# Designing a minibinder for a DUF5085 family protein

The target is a DUF5085 family protein from Eubacteriales.

Target sequence: MEIIEKQYLSVESLLSYRTRSTYSKLDKLIEHILESLKFLEMERTGNIIFSLKENTYGTDETILDLEFFVPVSKEFKSNEFYVYKPQLMLFNAVRARHSGTYDTLKNSRKKMQTYLSRKCYQPITDFYYYINNSNLVDIYVGINGNIV

Starting binder sequence: QNIKVNPGSPNLKYSYFLVLYFAVKFAGMKGAGKLLERLQEAAEDPNVSDEEFEKIFQETLAEAKKQYEKERAAAQ

Co-folded model of the target and the binder:
């Protein structure tokens, strides 16, 4: 897995919404999201990005709290279900290219975390997952690198 | 418009419902209300398995796509 430094991610005009899943259902959920949003092509202006956080909520199964970001052509009024965000920007990021299913993303993220530790880079953002297609995801994390 | 939405629900079927609900509403579809009500009822029904829900979801998605194309053609 190739890891590249000094990357940035800059996406403007985003619709954000939150949902939940598990690792075992993540592939199916993302597939459903892509299919459901397919007919928004005239309104959707780019690739979908998501972030995730792990939580057990007091159970044996890990629950994923997900935030999806959909680039859209127009600003809209936020509500309790979906939120307009003017931008998502990572100025100094590390990028890794994940080749595989969505439920194996945790393996690639772990490799990135090991790389950051070896380099003494501090992650200062969540990990963001830029979906190129079902088997190709670019993983970004913003860092505070050492200046020596 | 009578559809109750709860985006924080831990019900994983409900998470799939919210994806389609969101897409339909953002696309501005007007003729999908009954489709969404049916899907929501299935997502909230504890007797509907994940496998049964997947079939219902795919059928509903196909109907929603047809309705969207119909509405888009009528708007021309």
């Amino acid at each position: 897995m190739e890891i590249i430094e000094k990357q940035y991610l800059s996406v403007e005009s985003l619709l954000s919404y939150r949902t939940r899943s598990t690792y075992s259902k993540l592939d199916k959920l993302i597939e459903h999201i892509l299919e459901s949003l397919k007919f928004l092509e005239m309104e959707r202006t780019g690739n979908i990005i998501f972030s995730l956080k792990e939580n057990t909520y007091g159970t044996d199964e890990t629950i994923l709290d997900l935030e999806f970001f959909v680039p859209v052509s127009k600003e809209f009024k936020s509500n309790e279900f979906y939120v307009y965000k003017p931008q998502l920007m990572l100025f100094n990021a590390v990028r890794a290219r994940h080749s595989g299913t969505y439920d194996t993303l945790k393996n690639s993220r772990k490799k990135m975390q090991t790389y950051l530790s070896r380099k003494c880079y501090q992650p200062i953002t969540d990990f963001y997952y830029y979906i190129n297609n079902s088997n190709l995801v670019d993983i970004y994390v913003g860092i505070n690198g050492n200046i020596v | 418009q009578n559809i109750k939405v709860n985006p924080g629900s831990p019900n994983l079927k409900y998470s799939y419902f919210l994806v389609l609900y969101f897409a339909v509403k953002f696309a501005g579809m007007k003729g999908a209300g009954k489709l969404l009500e049916r899907l929501q009822e299935a997502a909230e029904d504890p007797n509907v398995s994940d496998e049964e829900f997947e079939k219902i979801f795919q059928e509903t998605l196909a109907e929603a796509k047809k309705q969207y194309e119909k509405e888009r053609a009528a708007a021309q």

All structures here come from a model, and all effects on binding are computed from those structures rather than measured.

## Helix 1 and the target's strand

Q: Compared with the starting sequence, does the G8Q and S15D version have improved binding?

A: No, predicted binding declines. Binder Ser15 hydrogen-bonds to target Thr19, while Gly8, in the preceding loop, has no consistent partner. The variant cannot be placed reliably on the target, so its contacts are unknown, and neither substitution can be blamed alone.

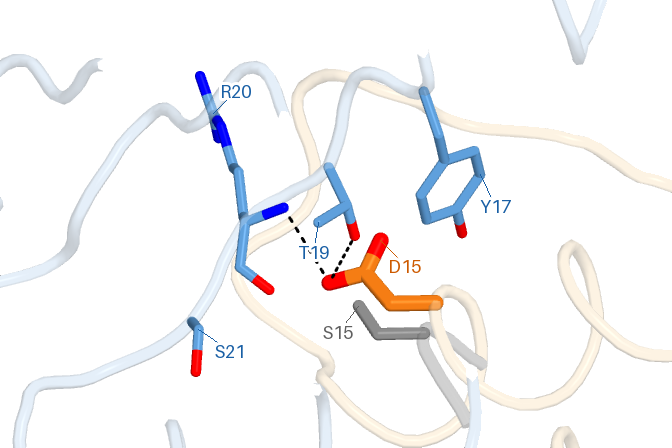
S15D with target Tyr17, Thr19, Arg20 and Ser21, showing the old side chain in gray, the new one in orange and target residues in blue. The close-ups each come from a single predicted structure, whose polar contacts are dashed; the description keeps to bonds found in a majority of the models.

Q: If F22S were made, would binding suffer?

A: No, predicted binding improves greatly. Binder Phe22 rests against target Leu15, Tyr17, Leu37 and Tyr82, whereas Ser22 meets Tyr17, Phe81 and Tyr82. Binder Leu18 and Val19 gain backbone hydrogen bonds with target Tyr17, although binder Ser15 loses its bond to target Thr19. The smaller side chain may let helix 1 settle closer to the strand. This variant becomes the parent sequence, on which the next step builds.

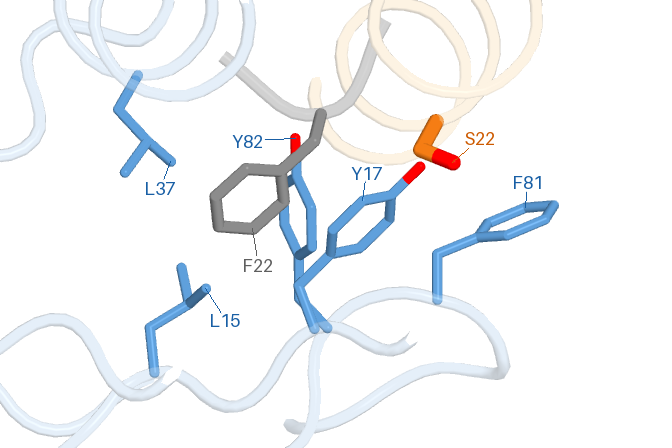
F22S with target Leu15, Tyr17, Leu37, Phe81 and Tyr82.

## Facing the target's helix

Q: Which bin does F57N belong in: stronger binder, weaker binder or no change?

A: Weaker binder, by a large predicted margin. Phe57, on binder helix 3, lies against target His32, which Asn57 only grazes. The hydrogen bonds from binder Glu54 to target His32 and binder Gln58 to target Glu35 also disappear. Gains elsewhere apparently cannot make up for losing the broad aromatic surface.

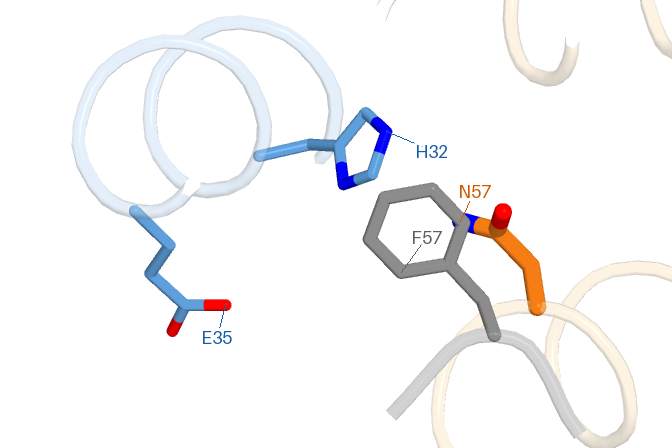
F57N with target His32 and Glu35.

Q: Would you expect L20R to destabilise the complex?

A: Yes, the complex is predicted to be far less stable. Leu20, on binder helix 1, only brushes target Ser36 and Phe39, yet with arginine no dependable binding arrangement emerges. A long, charged side chain may be hard to accommodate there.

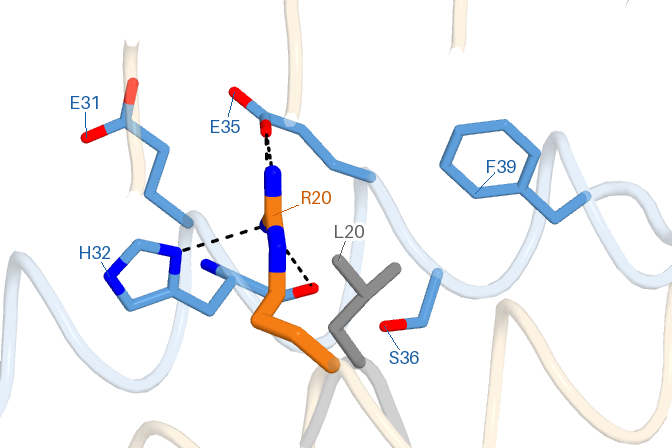
L20R with target Glu31, His32, Glu35, Ser36 and Phe39.

Q: I only have budget for variants that improve binding. Does Y16D qualify?

A: It doesn't; predicted binding drops sharply. Binder Tyr16 lies across target Lys28, Leu29 and His32 and hydrogen-bonds to the backbone of target Lys25. Where the variant sits is uncertain, but a short, charged aspartate is probably a poor cover for the surface that the ring occupies.

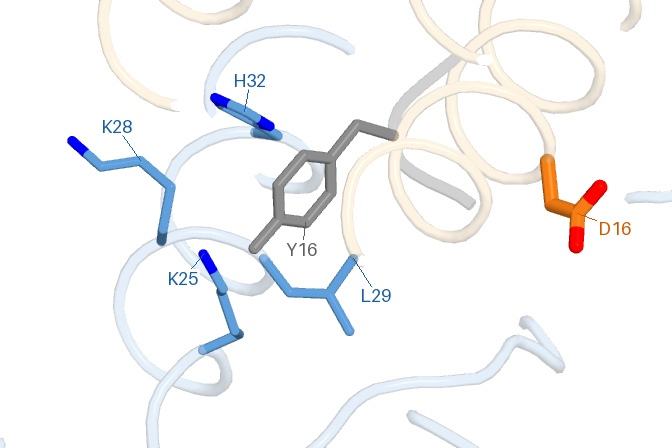
Y16D laid onto the parent's pose, with target Lys25, Lys28, Leu29 and His32.

Q: Is F57K an upgrade over the parent sequence?

A: No, it is a predicted downgrade. Like phenylalanine, binder Lys57 leans on target His32, but the salt bridge from binder Asp50 to target Lys25 is lost, as is some packing on target Lys28 and Phe39. Lysine's long hydrocarbon stem may partly replace the ring, which would explain a milder loss than with asparagine.

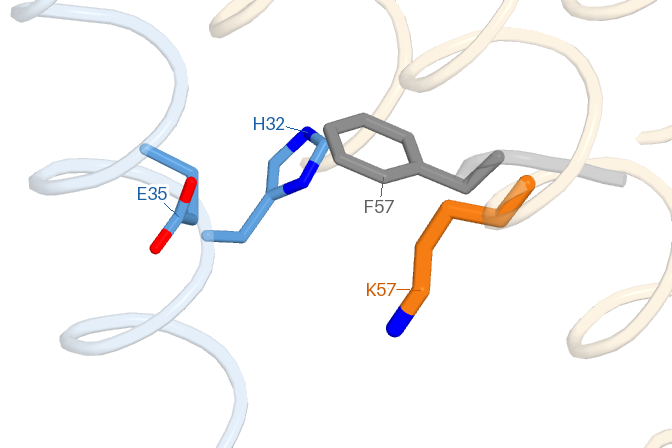
F57K with target His32 and Glu35.

## The target's strand and the Phe39 region

Q: Compared with the parent sequence, does the S15Q and A64L version bind better?

A: Yes, predicted binding improves. Binder Ser15 hydrogen-bonds to the backbone of target Arg20, while Gln15 bonds to target Thr19 and lies along Arg20. On binder helix 3, Leu64 keeps alanine's contact with target Phe39 and offers more nonpolar surface. Either substitution could be responsible, and both join F22S in the parent sequence.

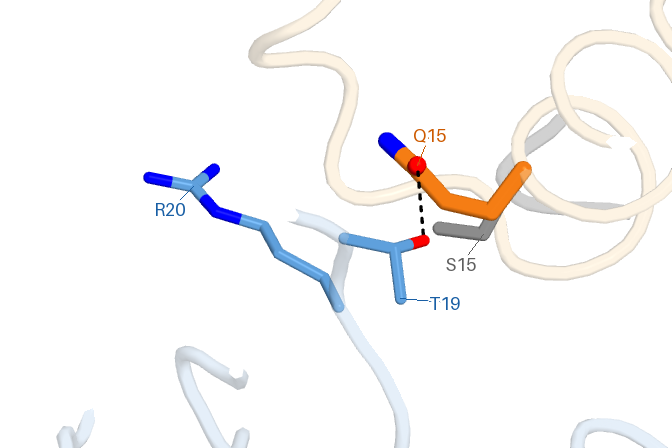
S15Q with target Thr19 and Arg20.

Q: If Y68W were made, would binding suffer?

A: No, it is predicted to hold steady. Either ring on binder helix 3 sits against target Phe39, and tryptophan adds a hydrogen bond to that residue's backbone. The bond brings no evident benefit, perhaps because it merely replaces one with water. The parent sequence keeps Tyr68.

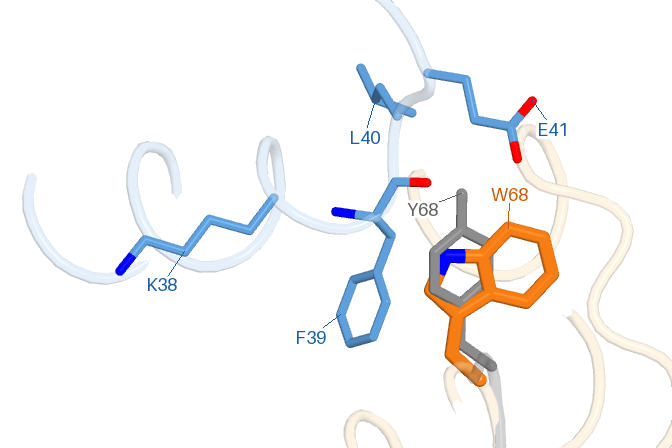
Y68W with target Lys38, Phe39, Leu40 and Glu41.

Q: How would you sort V19I: stronger binder, weaker binder or no change?

A: No change is predicted. Binder Ile19 preserves valine's backbone hydrogen bond with target Tyr17 and its packing against target Tyr17, His32 and Ile33, and also reaches target Leu29. The site seems to have room for an extra carbon without rewarding it, so valine stays.

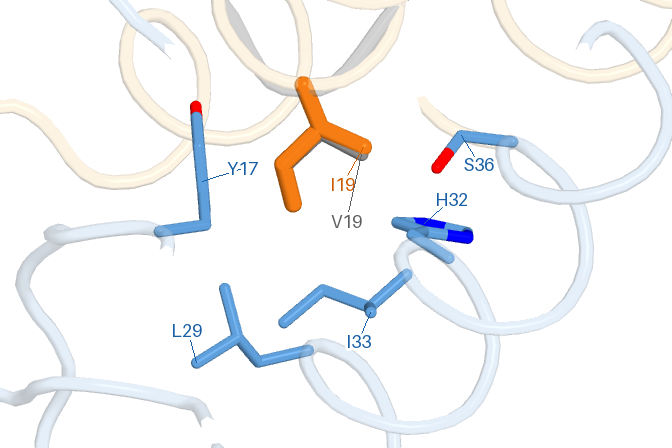
V19I with target Tyr17, Leu29, His32, Ile33 and Ser36.

Q: Would you expect A27Y to destabilise the complex?

A: No, modelled stability stays about the same. Ala27, late in binder helix 1, skims target Phe39, while Tyr27 reaches target Leu40. However, binder Phe26 loses Leu40, and binder Ala23 loses its backbone hydrogen bond with target Tyr82. Gains and losses plausibly cancel, and the parent sequence is unchanged.

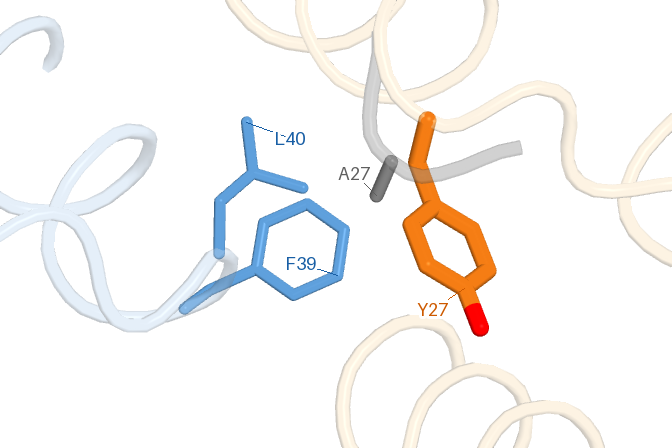
A27Y with target Phe39 and Leu40.

## Between the target's helix and Tyr82

Q: If only improved binders make the budget, does A23F qualify?

A: It doesn't; computed binding falls steeply. Binder Ala23 tucks against target Ser36 and makes a backbone hydrogen bond with target Tyr82. Phe23 touches target Ser36, Phe39 and Leu40 but lacks that bond, and binder Leu64 loses target Phe39. The ring probably wedges apart surfaces that fit closely around alanine.

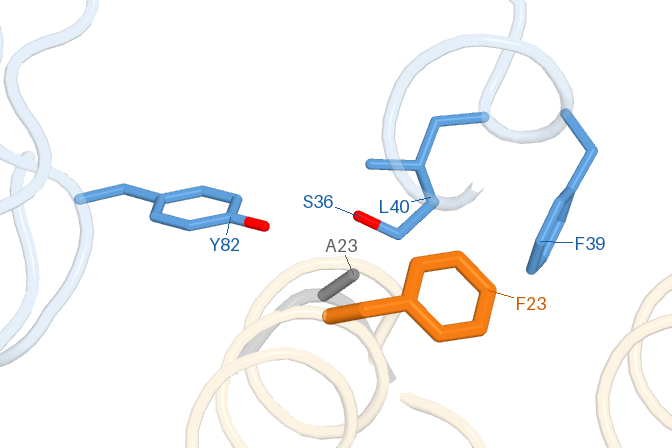
A23F with target Ser36, Phe39, Leu40 and Tyr82.

Q: Is L20S with F26V an upgrade over the parent sequence?

A: No, the prediction is a downgrade. Binder Leu20 touches target Ser36, whereas Ser20 finds no lasting partner. Binder Phe26 nestles among target Leu40, Met42, Phe76 and Tyr82; Val26 picks up target Phe81 but no longer reaches Met42 or Phe76. Binder Leu18 also loses its backbone bond with target Tyr17. Both substitutions remove nonpolar surface, and this step cannot separate their effects.

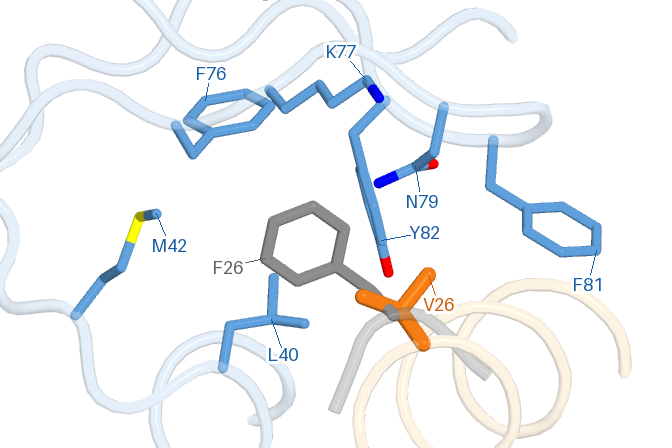
F26V with target Leu40, Met42, Phe76, Phe81 and Tyr82.

Q: Does the P10E and S22L version improve on the parent sequence's binding?

A: No, predicted binding declines a great deal. In the binder's loop, Glu10 turns proline's faint contact with target Arg20 into a salt bridge. Binder Leu22 keeps serine's contact with target Tyr82 but loses Phe81, and the backbone bond between binder Leu18 and target Tyr17 goes too. Crowding at position 22 would agree with the F22S step, though P10E may also contribute.

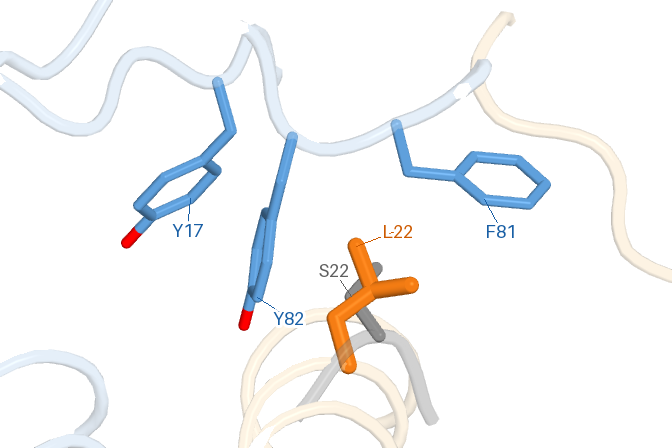
S22L with target Tyr17, Phe81 and Tyr82.

Q: If A23Y and A27F were made together, would binding suffer?

A: Yes, it is predicted to suffer badly. Binder Tyr23 meets target Phe39 but gives up alanine's contact with target Ser36 and backbone bond with target Tyr82. Binder Phe27 reaches target Leu40 in place of a light touch on Phe39. Farther away, binder Glu54 loses its salt bridge to target Lys28. Given the A23F and A27Y steps, bulk at position 23 is the likelier cause.

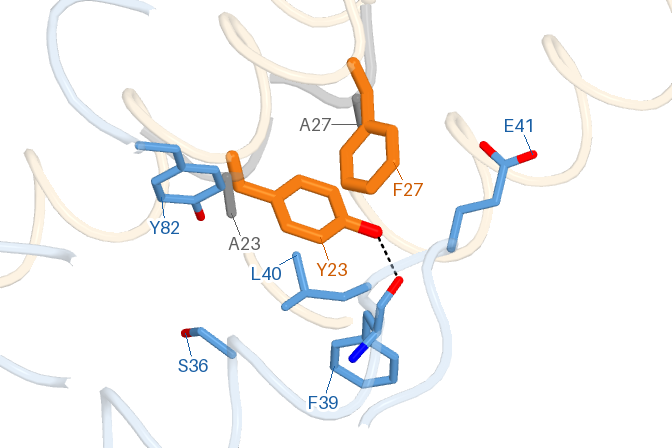
A23Y and A27F with target Ser36, Phe39, Leu40, Glu41 and Tyr82.

## Along the target's helix and into the adjoining loops

Q: Where does F57T fall: stronger binder, weaker binder or no change?

A: It is predicted to be a much weaker binder. Binder Thr57 still touches target His32, and although binder Gln58 loses its hydrogen bond to target Glu35, binder Lys65 gains a salt bridge there. These contacts do not explain so large a drop, but the other substitutions at position 57 also suggest that the ring is hard to replace.

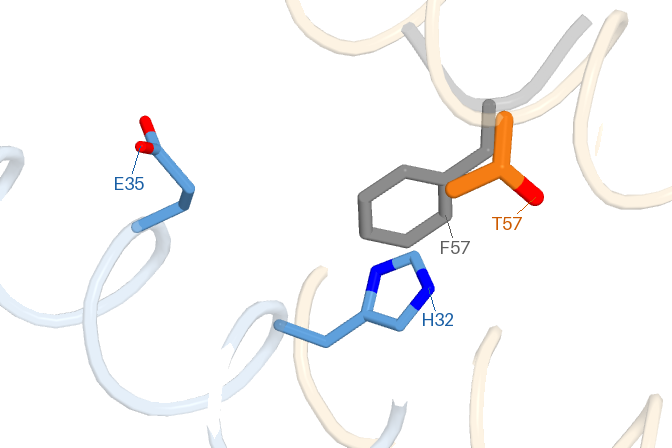
F57T with target His32 and Glu35.

Q: Would you expect M29I with D50E to destabilise the complex?

A: No, predicted stability is about level. In the binder's loop, Ile29 touches target Phe39 as methionine does, and on helix 3, Glu50 preserves aspartate's salt bridge to target Lys25. Binder Ala23 loses its backbone bond with target Tyr82, without evident net cost. Both substitutions conserve the chemistry, and neither is carried forward.

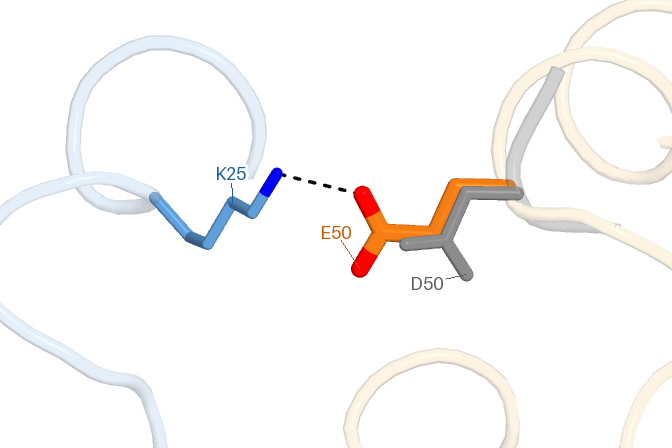
D50E with target Lys25.

Q: With a budget for improvements only, does Y16H qualify?

A: It qualifies; predicted binding goes up. Binder His16 retains tyrosine's packing against target Lys28, Leu29 and His32, and adds a hydrogen bond to His32. Histidine seems to supply the flat ring that aspartate lacks, along with a well-placed polar atom. Y16H enters the parent sequence.

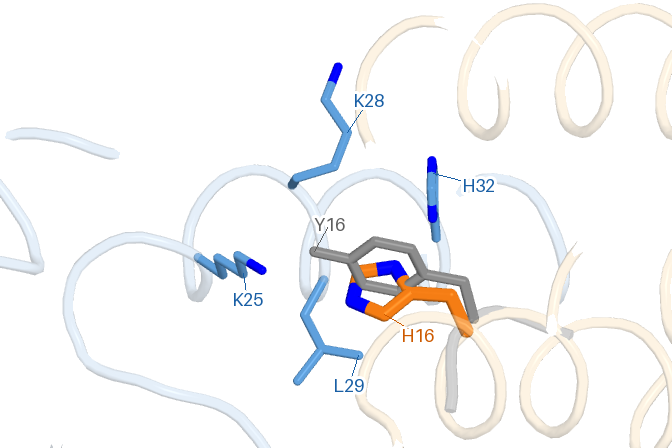
Y16H with target Lys25, Lys28, Leu29 and His32.

Q: Is F26W an upgrade over the parent sequence?

A: No, it is predicted to be a sideways move. Binder Trp26 meets the same target residues as phenylalanine: Leu40, Met42, Phe76 and Tyr82. This hydrophobic patch appears to accept either aromatic side chain, and phenylalanine stays.

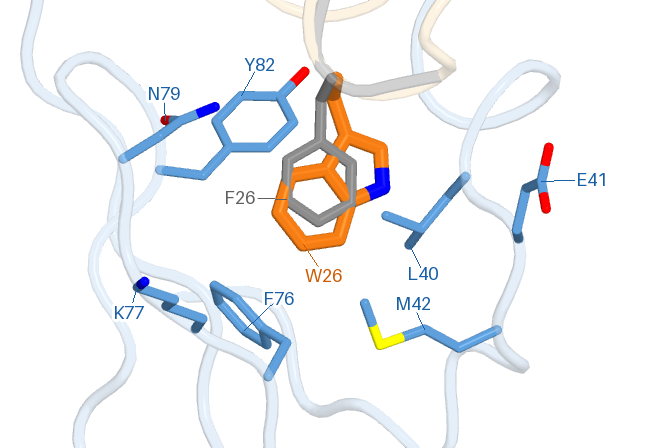
F26W with target Leu40, Met42, Phe76 and Tyr82.

## The whole interface

The best design carries S15Q, Y16H, F22S and A64L, and is predicted to bind far better than the start, with a confidently modelled interface.

Final binder sequence: QNIKVNPGSPNLKYQHFLVLYSAVKFAGMKGAGKLLERLQEAAEDPNVSDEEFEKIFQETLAELKKQYEKERAAAQ

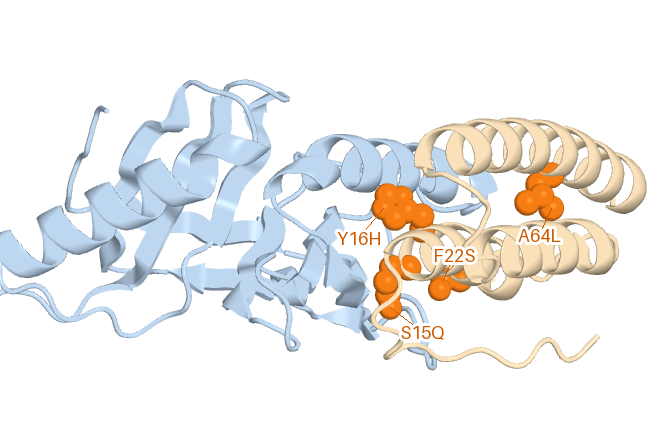
The final complex, with the target in pale blue, the binder in pale orange and side chains that differ from the start as orange spheres.

On binder helix 1, the predictions favor small residues at positions 22 and 23. Serine and alanine seem to allow the close approach needed for backbone hydrogen bonds with target Tyr17 and Tyr82. Around them, the models favor valine or isoleucine at 19, leucine at 20, and phenylalanine or tryptophan at 26 to reach target Met42 and Phe76.

At target His32, the predictions favor rings from both binder helices: histidine at 16 and phenylalanine at 57. Binder Gln15, beside target Thr19 and Arg20, and binder Leu64, against target Phe39, are favored as a pair. Tyrosine or tryptophan at binder position 68 also covers Phe39, and either acidic residue at 50 pairs with target Lys25.

The predictions argue against bulk at binder positions 22 and 23, aspartate at 16, arginine at 20, loss of the ring at 57, and shrinking 20 and 26 together. Larger side chains at 19, 26, 27 and 68 are tolerated, but bring no predicted gain in binding.